# Mutating a nanobody against a type 11 methyltransferase

The target is a type 11 methyltransferase from Chroococcidiopsis.

Target sequence: MTIEYPFWLDYKTWSTPRWKCSIARRGLSMPMKVAVKYGVVKPSSLLLDFGCGRGEDLEHLQKLDISCVGFDPYWKYDLALLQPTDCISCIYVINTIESAIERTEVLQYCWELTRRSLVVAVRTDGRGERLTSIGTYQKYYSQAEFSSFIAQSLGVVRVEFPKPGVAFIHKK

Starting nanobody, numbered sequentially along the chain: EVQLVESGGGLVQAGGSLRLSCVASGITVETATLAWYRQPPGNERDWVATIWQEYTNYADSVKGRFTVSRDNAKNTLYLQMNSLEPEDTATYYCWDMDNNIWGQGTLVTVSS

A model of the two together, with the target as the first chain:
């Protein structure tokens, strides 16, 4: 079987240095904490953290004995990990992507790999979009904008919004 | 040291009710993030419900039938299970998410 990967999985195609958006944290990110509290990310189920950055969420999930693997085009490039998975997270990835078309394609790709649930999170703590002083791109979403993005990208799906900027999208 | 001890499991007829208890020590149930999980025979542990602060959330399969509550004076978490079905047969565990501590489990068998 020949697998064709989207070009944007190669960080060398990126027009901004998205890897500079990755920051160190002492605990699970807020979206991942919510996902665990809601039983979407759970000990009995494998999680693929798409765009895992330096792996801070993975490190803390492993301390909870939650089976998880991570993929990041810059920090952890292993295309073999991009397989259909029970739960996929795409946390703070979409907001770093300059192209609206690419944002849709990333969401659709994660959704296609999702067997049970997809966790998506975007930045809501600002307005609009900007290039930062270190050359990274940031897009901030209102809740209406985020909800519309999911609907326009995936069509009619079962989705819940446990917190602003966080979505759980479920296969039947 | 954190300890969680489940009790209250047993054999119950379909349609029946049962209340499970999880007695905690080393943490304060009122402020903890606690969950109930269950492991059906031959299957993996699966999420049932979580309680934190004033919030509760339930798996779709148990919504409307199961209720999580706590008694802060007894430092105890409860799972009230109503309208039990054979599919609810499992070992039930409480989990302290903050410390990654599990109880020993209590077996619930729902006969048809």
């Amino acid at each position: 079987m020949t697998i064709e990967y989207p070009f944007w999985l190669d960080y060398k195609t990126w027009s901004t240095p998205r890897w500079k958006c990755s920051i160190a944290r002492r605990g699970l990110s807020m979206p991942m904490k919510v996902a665990v509290k809601y039983g979407v990310v759970k000990p009995s189920s494998l999680l693929l953290d798409f765009g895992c950055g330096r792996g801070e969420d993975l490190e803390h999930l492993q301390k909870l004995d939650i089976s998880c693997v991570g993929f990041d085009p810059y920090w952890k490039y292993d295309l073999a990990l991009l397989q259909p998975t029970d739960c996929i997270s795409c946390i703070y990835v979409i907001n770093t992507i300059e192209s609206a078309i690419e944002r849709t394609e990333v969401l659709q790709y994660c959704w296609e790999l999702t067997r049970r649930s997809l966790v998506v999170a975007v930045r809501t703590d600002g307005r609009g979009e900007r290039l930062t002083s270190i050359g990274t791109y940031q897009k901030y979403y209102s809740q209406a904008e985020f909800s519309s993005f999911i609907a326009q990208s995936l069509g009619v799906v079962r989705v819940e919004f446990p917190k602003p900027g966080v979505a759980f999208i479920h296969k039947k | 040291e954190v300890q969680l001890v489940e009790s209250g499991g047993g054999l119950v007829q379909a349609g029946g009710s049962l209340r499970l208890s999880c007695v905690a020590s080393g943490i304060t149930v009122e402020t903890a993030t606690l969950a109930w999980y269950r492991q059906p025979p031959g299957n993996e542990r699966d999420w049932v419900a979580t309680i934190w602060q004033e919030y509760t959330n339930y798996a779709d399969s148990v919504k409307g039938r199961f209720t999580v509550s706590r008694d802060n004076a007894k430092n105890t978490l409860y799972l009230q299970m109503n309208s039990l079905e054979p599919e609810d047969t499992a070992t039930y565990y409480c989990w302290d998410m903050d410390n990654n501590i599990w109880g020993q489990g209590t077996l619930v068998t729902v006969s048809s």

All structures and binding outcomes here are computed, not measured.

## Mutant 1: T50D, W52R, N100S

The starting nanobody is the first template. In CDR2, T50 hydrogen-bonds to the backbone of target K37, and W52 lies against target K37 and Y38. In CDR3, N100 touches target L64 and hydrogen-bonds to D65 and the K63 backbone. Are these mutations deleterious to binding?

Prediction: Yes, strongly. The mutant cannot be placed reliably on the target. Arginine may be repelled by target K37, but the three effects cannot be separated.

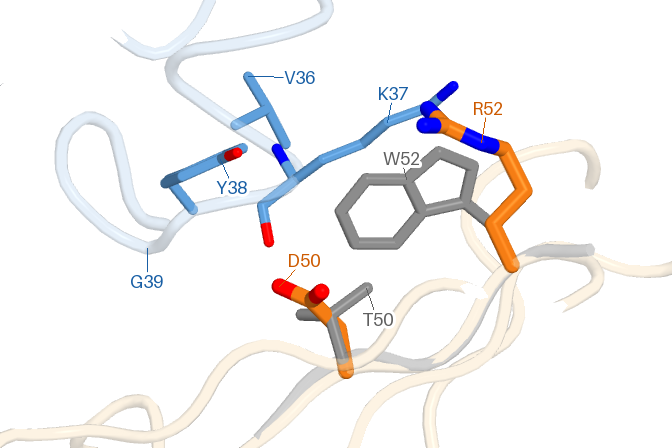
W52R and T50D on the template's pose near target V36, K37, Y38 and G39, with old side chains gray, new ones orange and target residues blue. Dashes in these pictures mark polar contacts in a single prediction; the text counts only contacts that most of the models share.

## Mutant 2: M97F

M97, in CDR3, rests on the target's helical residues V36 and K37. Would swapping in phenylalanine be an upgrade?

Prediction: No, a large downgrade, with no dependable binding mode. A rigid ring probably fits poorly where flexible methionine can adapt to the helix.

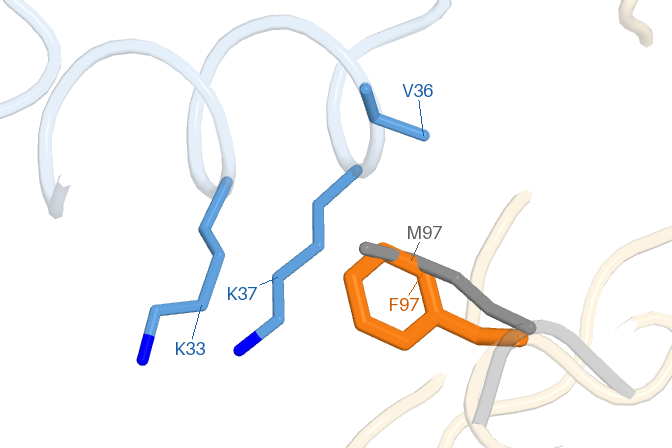
M97F on the template's pose, with target K33, V36 and K37.

## Mutant 3: N57K

N57, in CDR2, sits against target Y38. Is lysine here harmful or helpful to the complex?

Prediction: Very harmful. The modelled placement becomes uncertain. A long, charged side chain may suit this spot less than a compact, neutral one, though the contacts do not establish why.

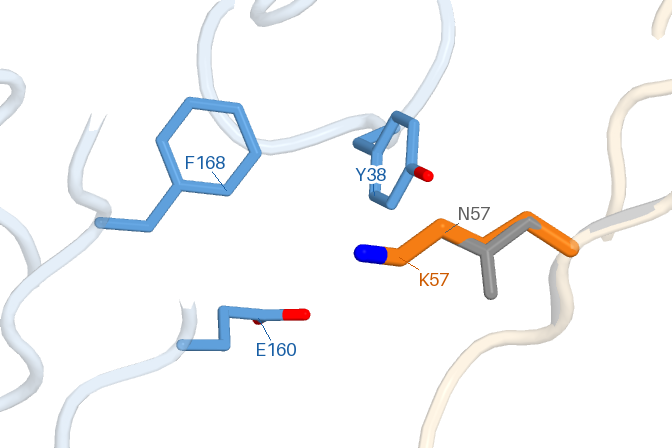
N57K on the template's pose, with target Y38, E160 and F168.

## Mutant 4: N100G

Glycine removes the side chain of N100, which meets target K63, L64 and D65. Does this mutant bind better or worse than the template?

Prediction: Much worse, and no convincing complex forms. This isolated change suggests that position 100 needs a side chain to grip the target, although glycine may also loosen CDR3.

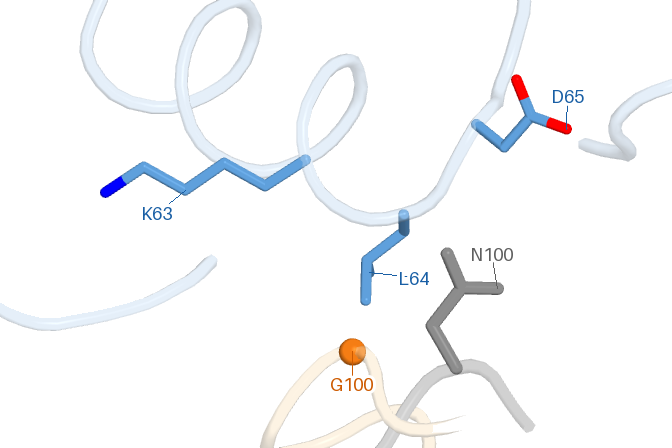
N100G with target K63, L64 and D65.

## Mutant 5: T33S, W52G, N100D

T33, in CDR1, touches target K37. W52 covers target K37 and Y38, and N100 bonds to target K63 and D65. How would you characterise the binding outcome?

Prediction: Severely impaired binding, with the orientation unresolved. The first two mutations remove packing surface, and the third puts an acid near target D65. Any of these could contribute.

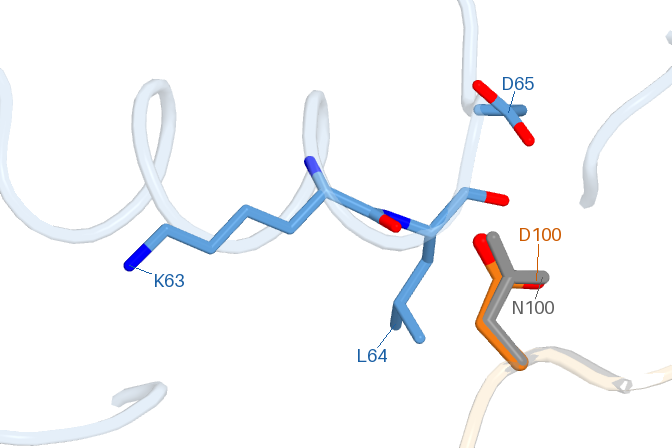
N100D on the template's pose, with target K63, L64 and D65.

## Mutant 6: T50G, W52F, W95F

T50 and W52 both meet target K37, while W95, in CDR3, leans on target V36 and L64. Is shrinking all three deleterious?

Prediction: Yes, highly deleterious. No trustworthy arrangement emerges. Glycine cannot supply threonine's hydroxyl, which may matter at the K37 backbone, but the smaller rings are not tested separately.

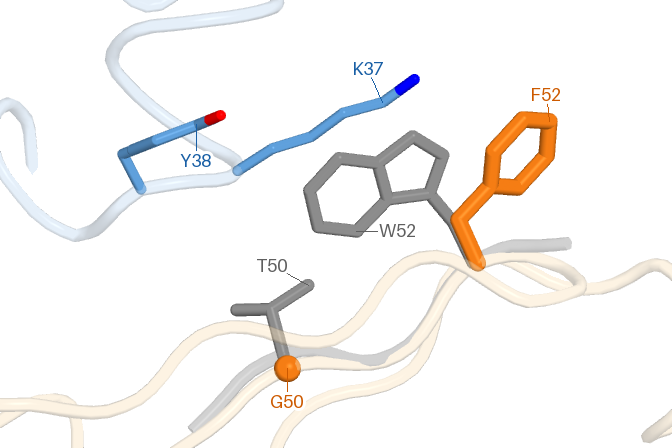
W52F and T50G on the template's pose, with target K37 and Y38.

## Mutant 7: E54G, M97F, N100E

E54, in CDR2, has no consistent target partner. M97 touches target V36 and K37, and N100 contacts target K63, L64 and D65. Suppose someone makes these swaps: is that an upgrade?

Prediction: No, a steep downgrade, leaving the docking in doubt. M97F is already damaging alone, and its companions do not rescue it.

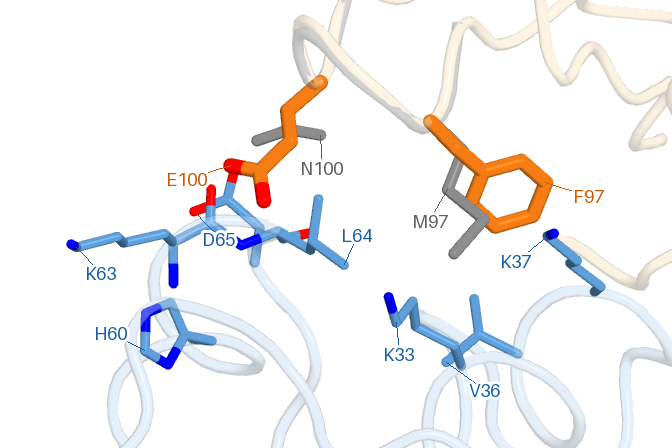
M97F and N100E on the template's pose, with target K33, V36, K37, H60, K63, L64 and D65.

## Mutant 8: M97I

Isoleucine replaces the CDR3 methionine that lies on target V36 and K37. Is it harmful or helpful?

Prediction: Helpful. I97 keeps the contact with target V36 but leaves K37, and binder W95 loses touch with target L64. The contacts alone do not explain the gain. A compact, branched side chain may fit against V36 better than either methionine or phenylalanine. M97I is carried forward in the new template.

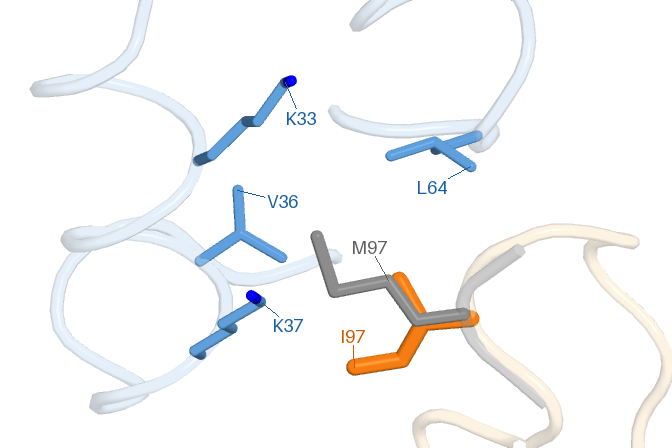
M97I with target K33, V36, K37 and L64.

## Mutant 9: A32S, Q53D, N100E

Neither A32 in CDR1 nor Q53 in CDR2 contacts the target steadily, whereas N100 bonds to target K63 and D65. Would this mutant bind better or worse than the new template?

Prediction: Far worse, with no clear seat on the target. Glutamate may be repelled by target D65, though the other mutations could alter loop shape.

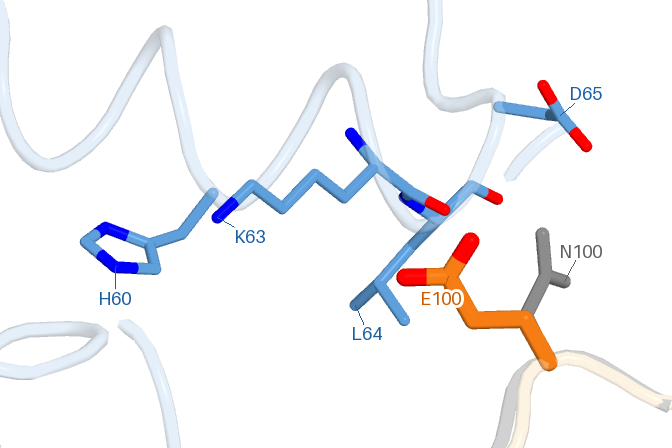
N100E on the template's pose, with target H60, K63, L64 and D65.

## Mutant 10: T50W, N57Q, N100F

All three side chains grow. The originals meet target K37 (T50), Y38 (N57) and K63, L64 and D65 (N100). What is the binding outcome?

Prediction: Greatly impaired binding, and no reliable geometry. Tryptophan may crowd the K37 backbone where threonine forms a hydrogen bond. This combination cannot show whether a ring at position 100 is itself unfavorable.

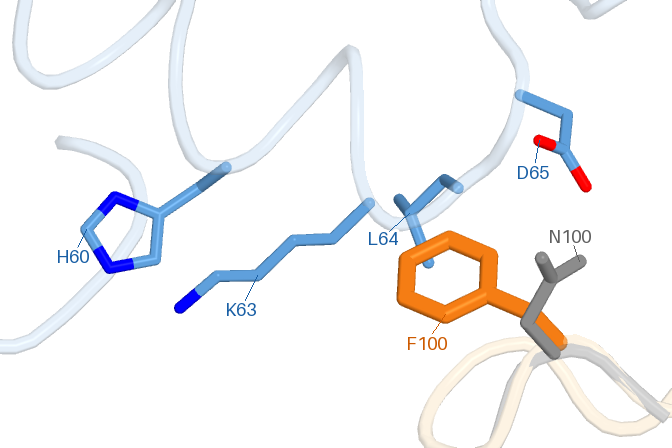
N100F on the template's pose, with target H60, K63, L64 and D65.

## Mutant 11: T33Y, W52Y, N100E

T33 and W52 flank target K37, with W52 also reaching Y38, while N100 holds the target's K63–D65 stretch. Are these mutations deleterious?

Prediction: Yes, markedly. The nanobody adopts a different pose. Y33 lies against target G27, L28, H60 and L64, hydrogen-bonding to H60. Y52 meets target V36 and L64, and E100 forms a salt bridge with target R26. These contacts apparently do not compensate for the ones given up, so the template stands.

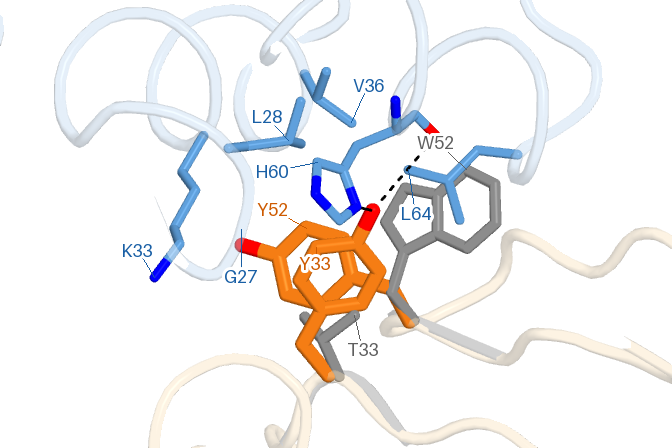
T33Y and W52Y, with the template laid onto the mutant's pose, near target G27, L28, K33, V36, H60 and L64.

## Mutant 12: T33Q, N57V, N100L

T33 touches target K37, N57 touches target Y38, and N100 hydrogen-bonds to target K63 and D65. Would these replacements be an upgrade?

Prediction: No, a major downgrade, without a well-defined complex. Leucine could pack against target L64, but its side chain cannot hydrogen-bond. That is one possible cost among three changes.

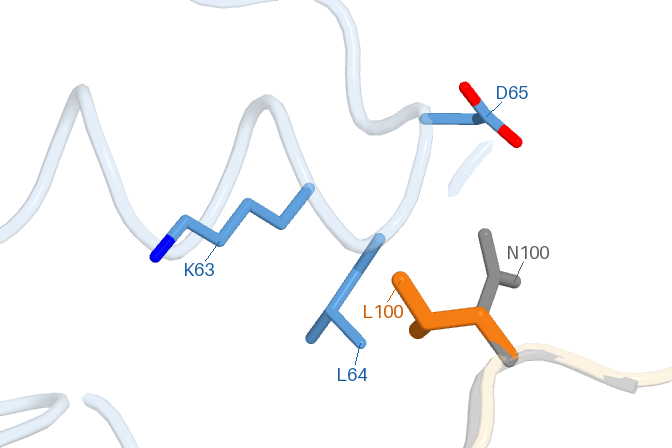
N100L on the template's pose, with target K63, L64 and D65.

## Mutant 13: T33K, T50E, W52D

T33, T50 and W52 all contact target K37, and each becomes charged. Is that harmful or helpful?

Prediction: Very harmful. The partners find no credible fit. An acid could pair with target K37, but the binder's new lysine may repel it, and T50's hydroxyl is gone. No single mutation can be blamed.

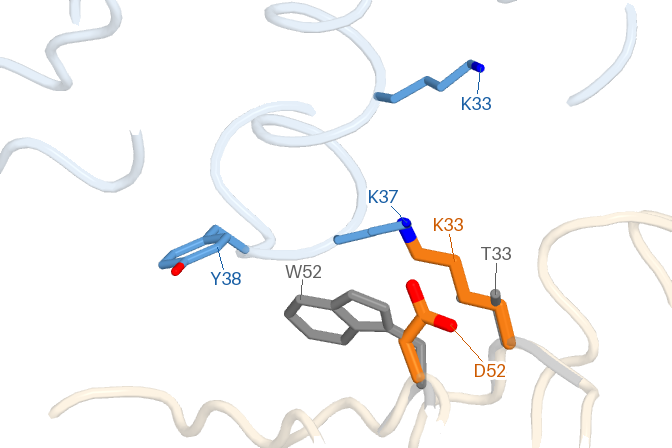
T33K and W52D on the template's pose, with target K33, K37 and Y38.

## Mutant 14: T33Y, T50M, N100T

T33 and T50 sit against target K37, and N100 reaches target K63, L64 and D65. Does this mutant bind better or worse than the template?

Prediction: Much worse, with its position on the target unsettled. Larger side chains may crowd K37, and T100 may be too short to reach asparagine's partners.

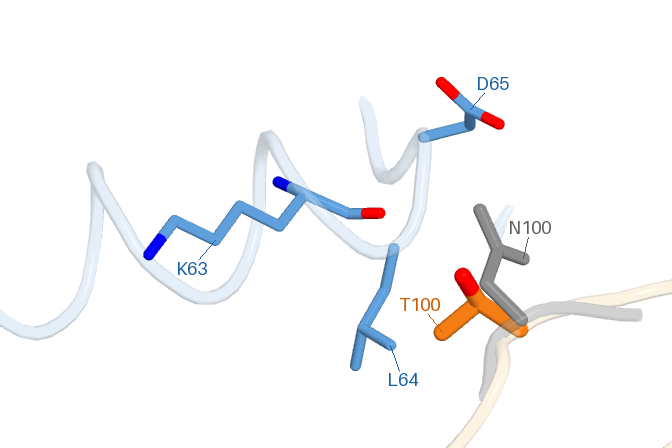
N100T on the template's pose, with target K63, L64 and D65.

## Mutant 15: W52D, W95V, N100Y

In the template, W52 covers target K37 and Y38, W95 touches target P43, and N100 contacts target K63, L64 and D65. How would you characterise the outcome?

Prediction: Improved binding, in a shifted pose. D52 forms a salt bridge with target K37, and V95 only grazes target L64. Y100 spreads across target L28, H60, K63 and L64 and hydrogen-bonds to the L28 backbone.

The framework adjusts too. R45 gives up its backbone bond to target S44, meets P43 and forms a salt bridge with D65, while binder D46 bonds to S44. Binder Y37 and E44 lose their contacts with target K42 and S44, respectively.

Tyrosine plausibly suits this site by combining broad packing with a hydroxyl that phenylalanine lacks. However, no mutation is isolated, and W52D also appears in mutant 13, so the credit belongs to the set. All three are carried forward.

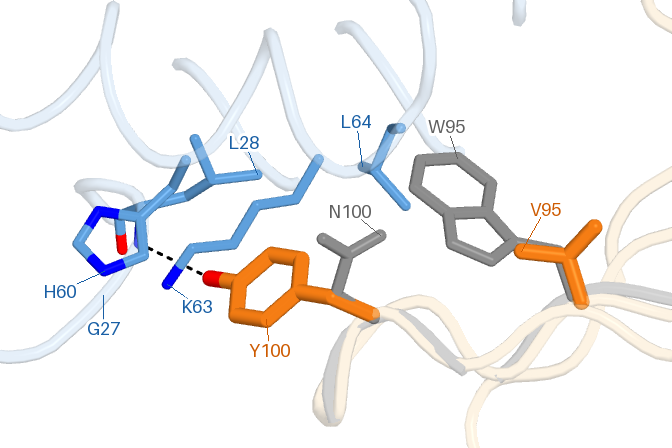
N100Y and W95V, with the template laid onto the mutant's pose, near target G27, L28, H60, K63 and L64.

## The best design

Mutant 15, carrying W52D, W95V, M97I and N100Y, is the best overall. It is predicted to bind far better than the starting nanobody, with a confidently modelled interface.

Final sequence: EVQLVESGGGLVQAGGSLRLSCVASGITVETATLAWYRQPPGNERDWVATIDQEYTNYADSVKGRFTVSRDNAKNTLYLQMNSLEPEDTATYYCVDIDNYIWGQGTLVTVSS

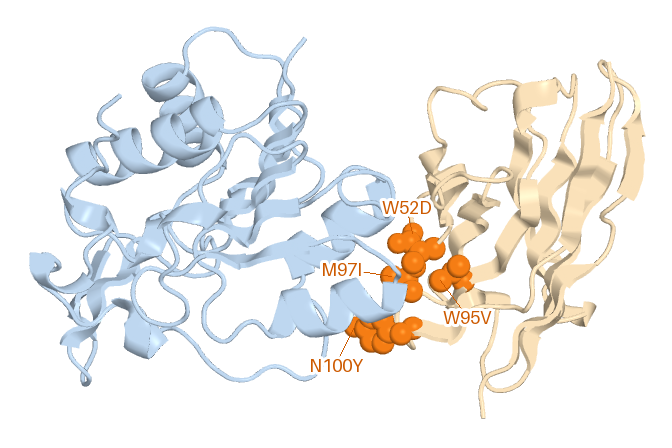
The final complex, with the target pale blue, the binder pale orange and side chains that differ from the start as orange spheres.

## What this target wants

Around target K37 and Y38, the predictions favor small polar side chains at binder positions 33, 50 and 57, with T50 bonding to the K37 backbone. Against target V36 and L64, they favor compact, hydrophobic isoleucine at 97. Position 100 appears to need both packing and hydrogen bonding, best supplied by tyrosine in combination with D52 and V95.

Complementary charges complete the modelled interface. Binder D52, E54 and D98 pair with target K37, K163 and K33, respectively, and binder R45 pairs with target D65. The framework also supplies packing: Y37 on target P43, W47 on target Y38, G39 and K42, and W102 on target L64 and D65.

The clearest things to avoid are F97, K57 and G100, each predicted to be very damaging alone. Replacing T33 or T50, or putting an acid at 100, also fares poorly every time, but only in combinations, so those warnings are less certain.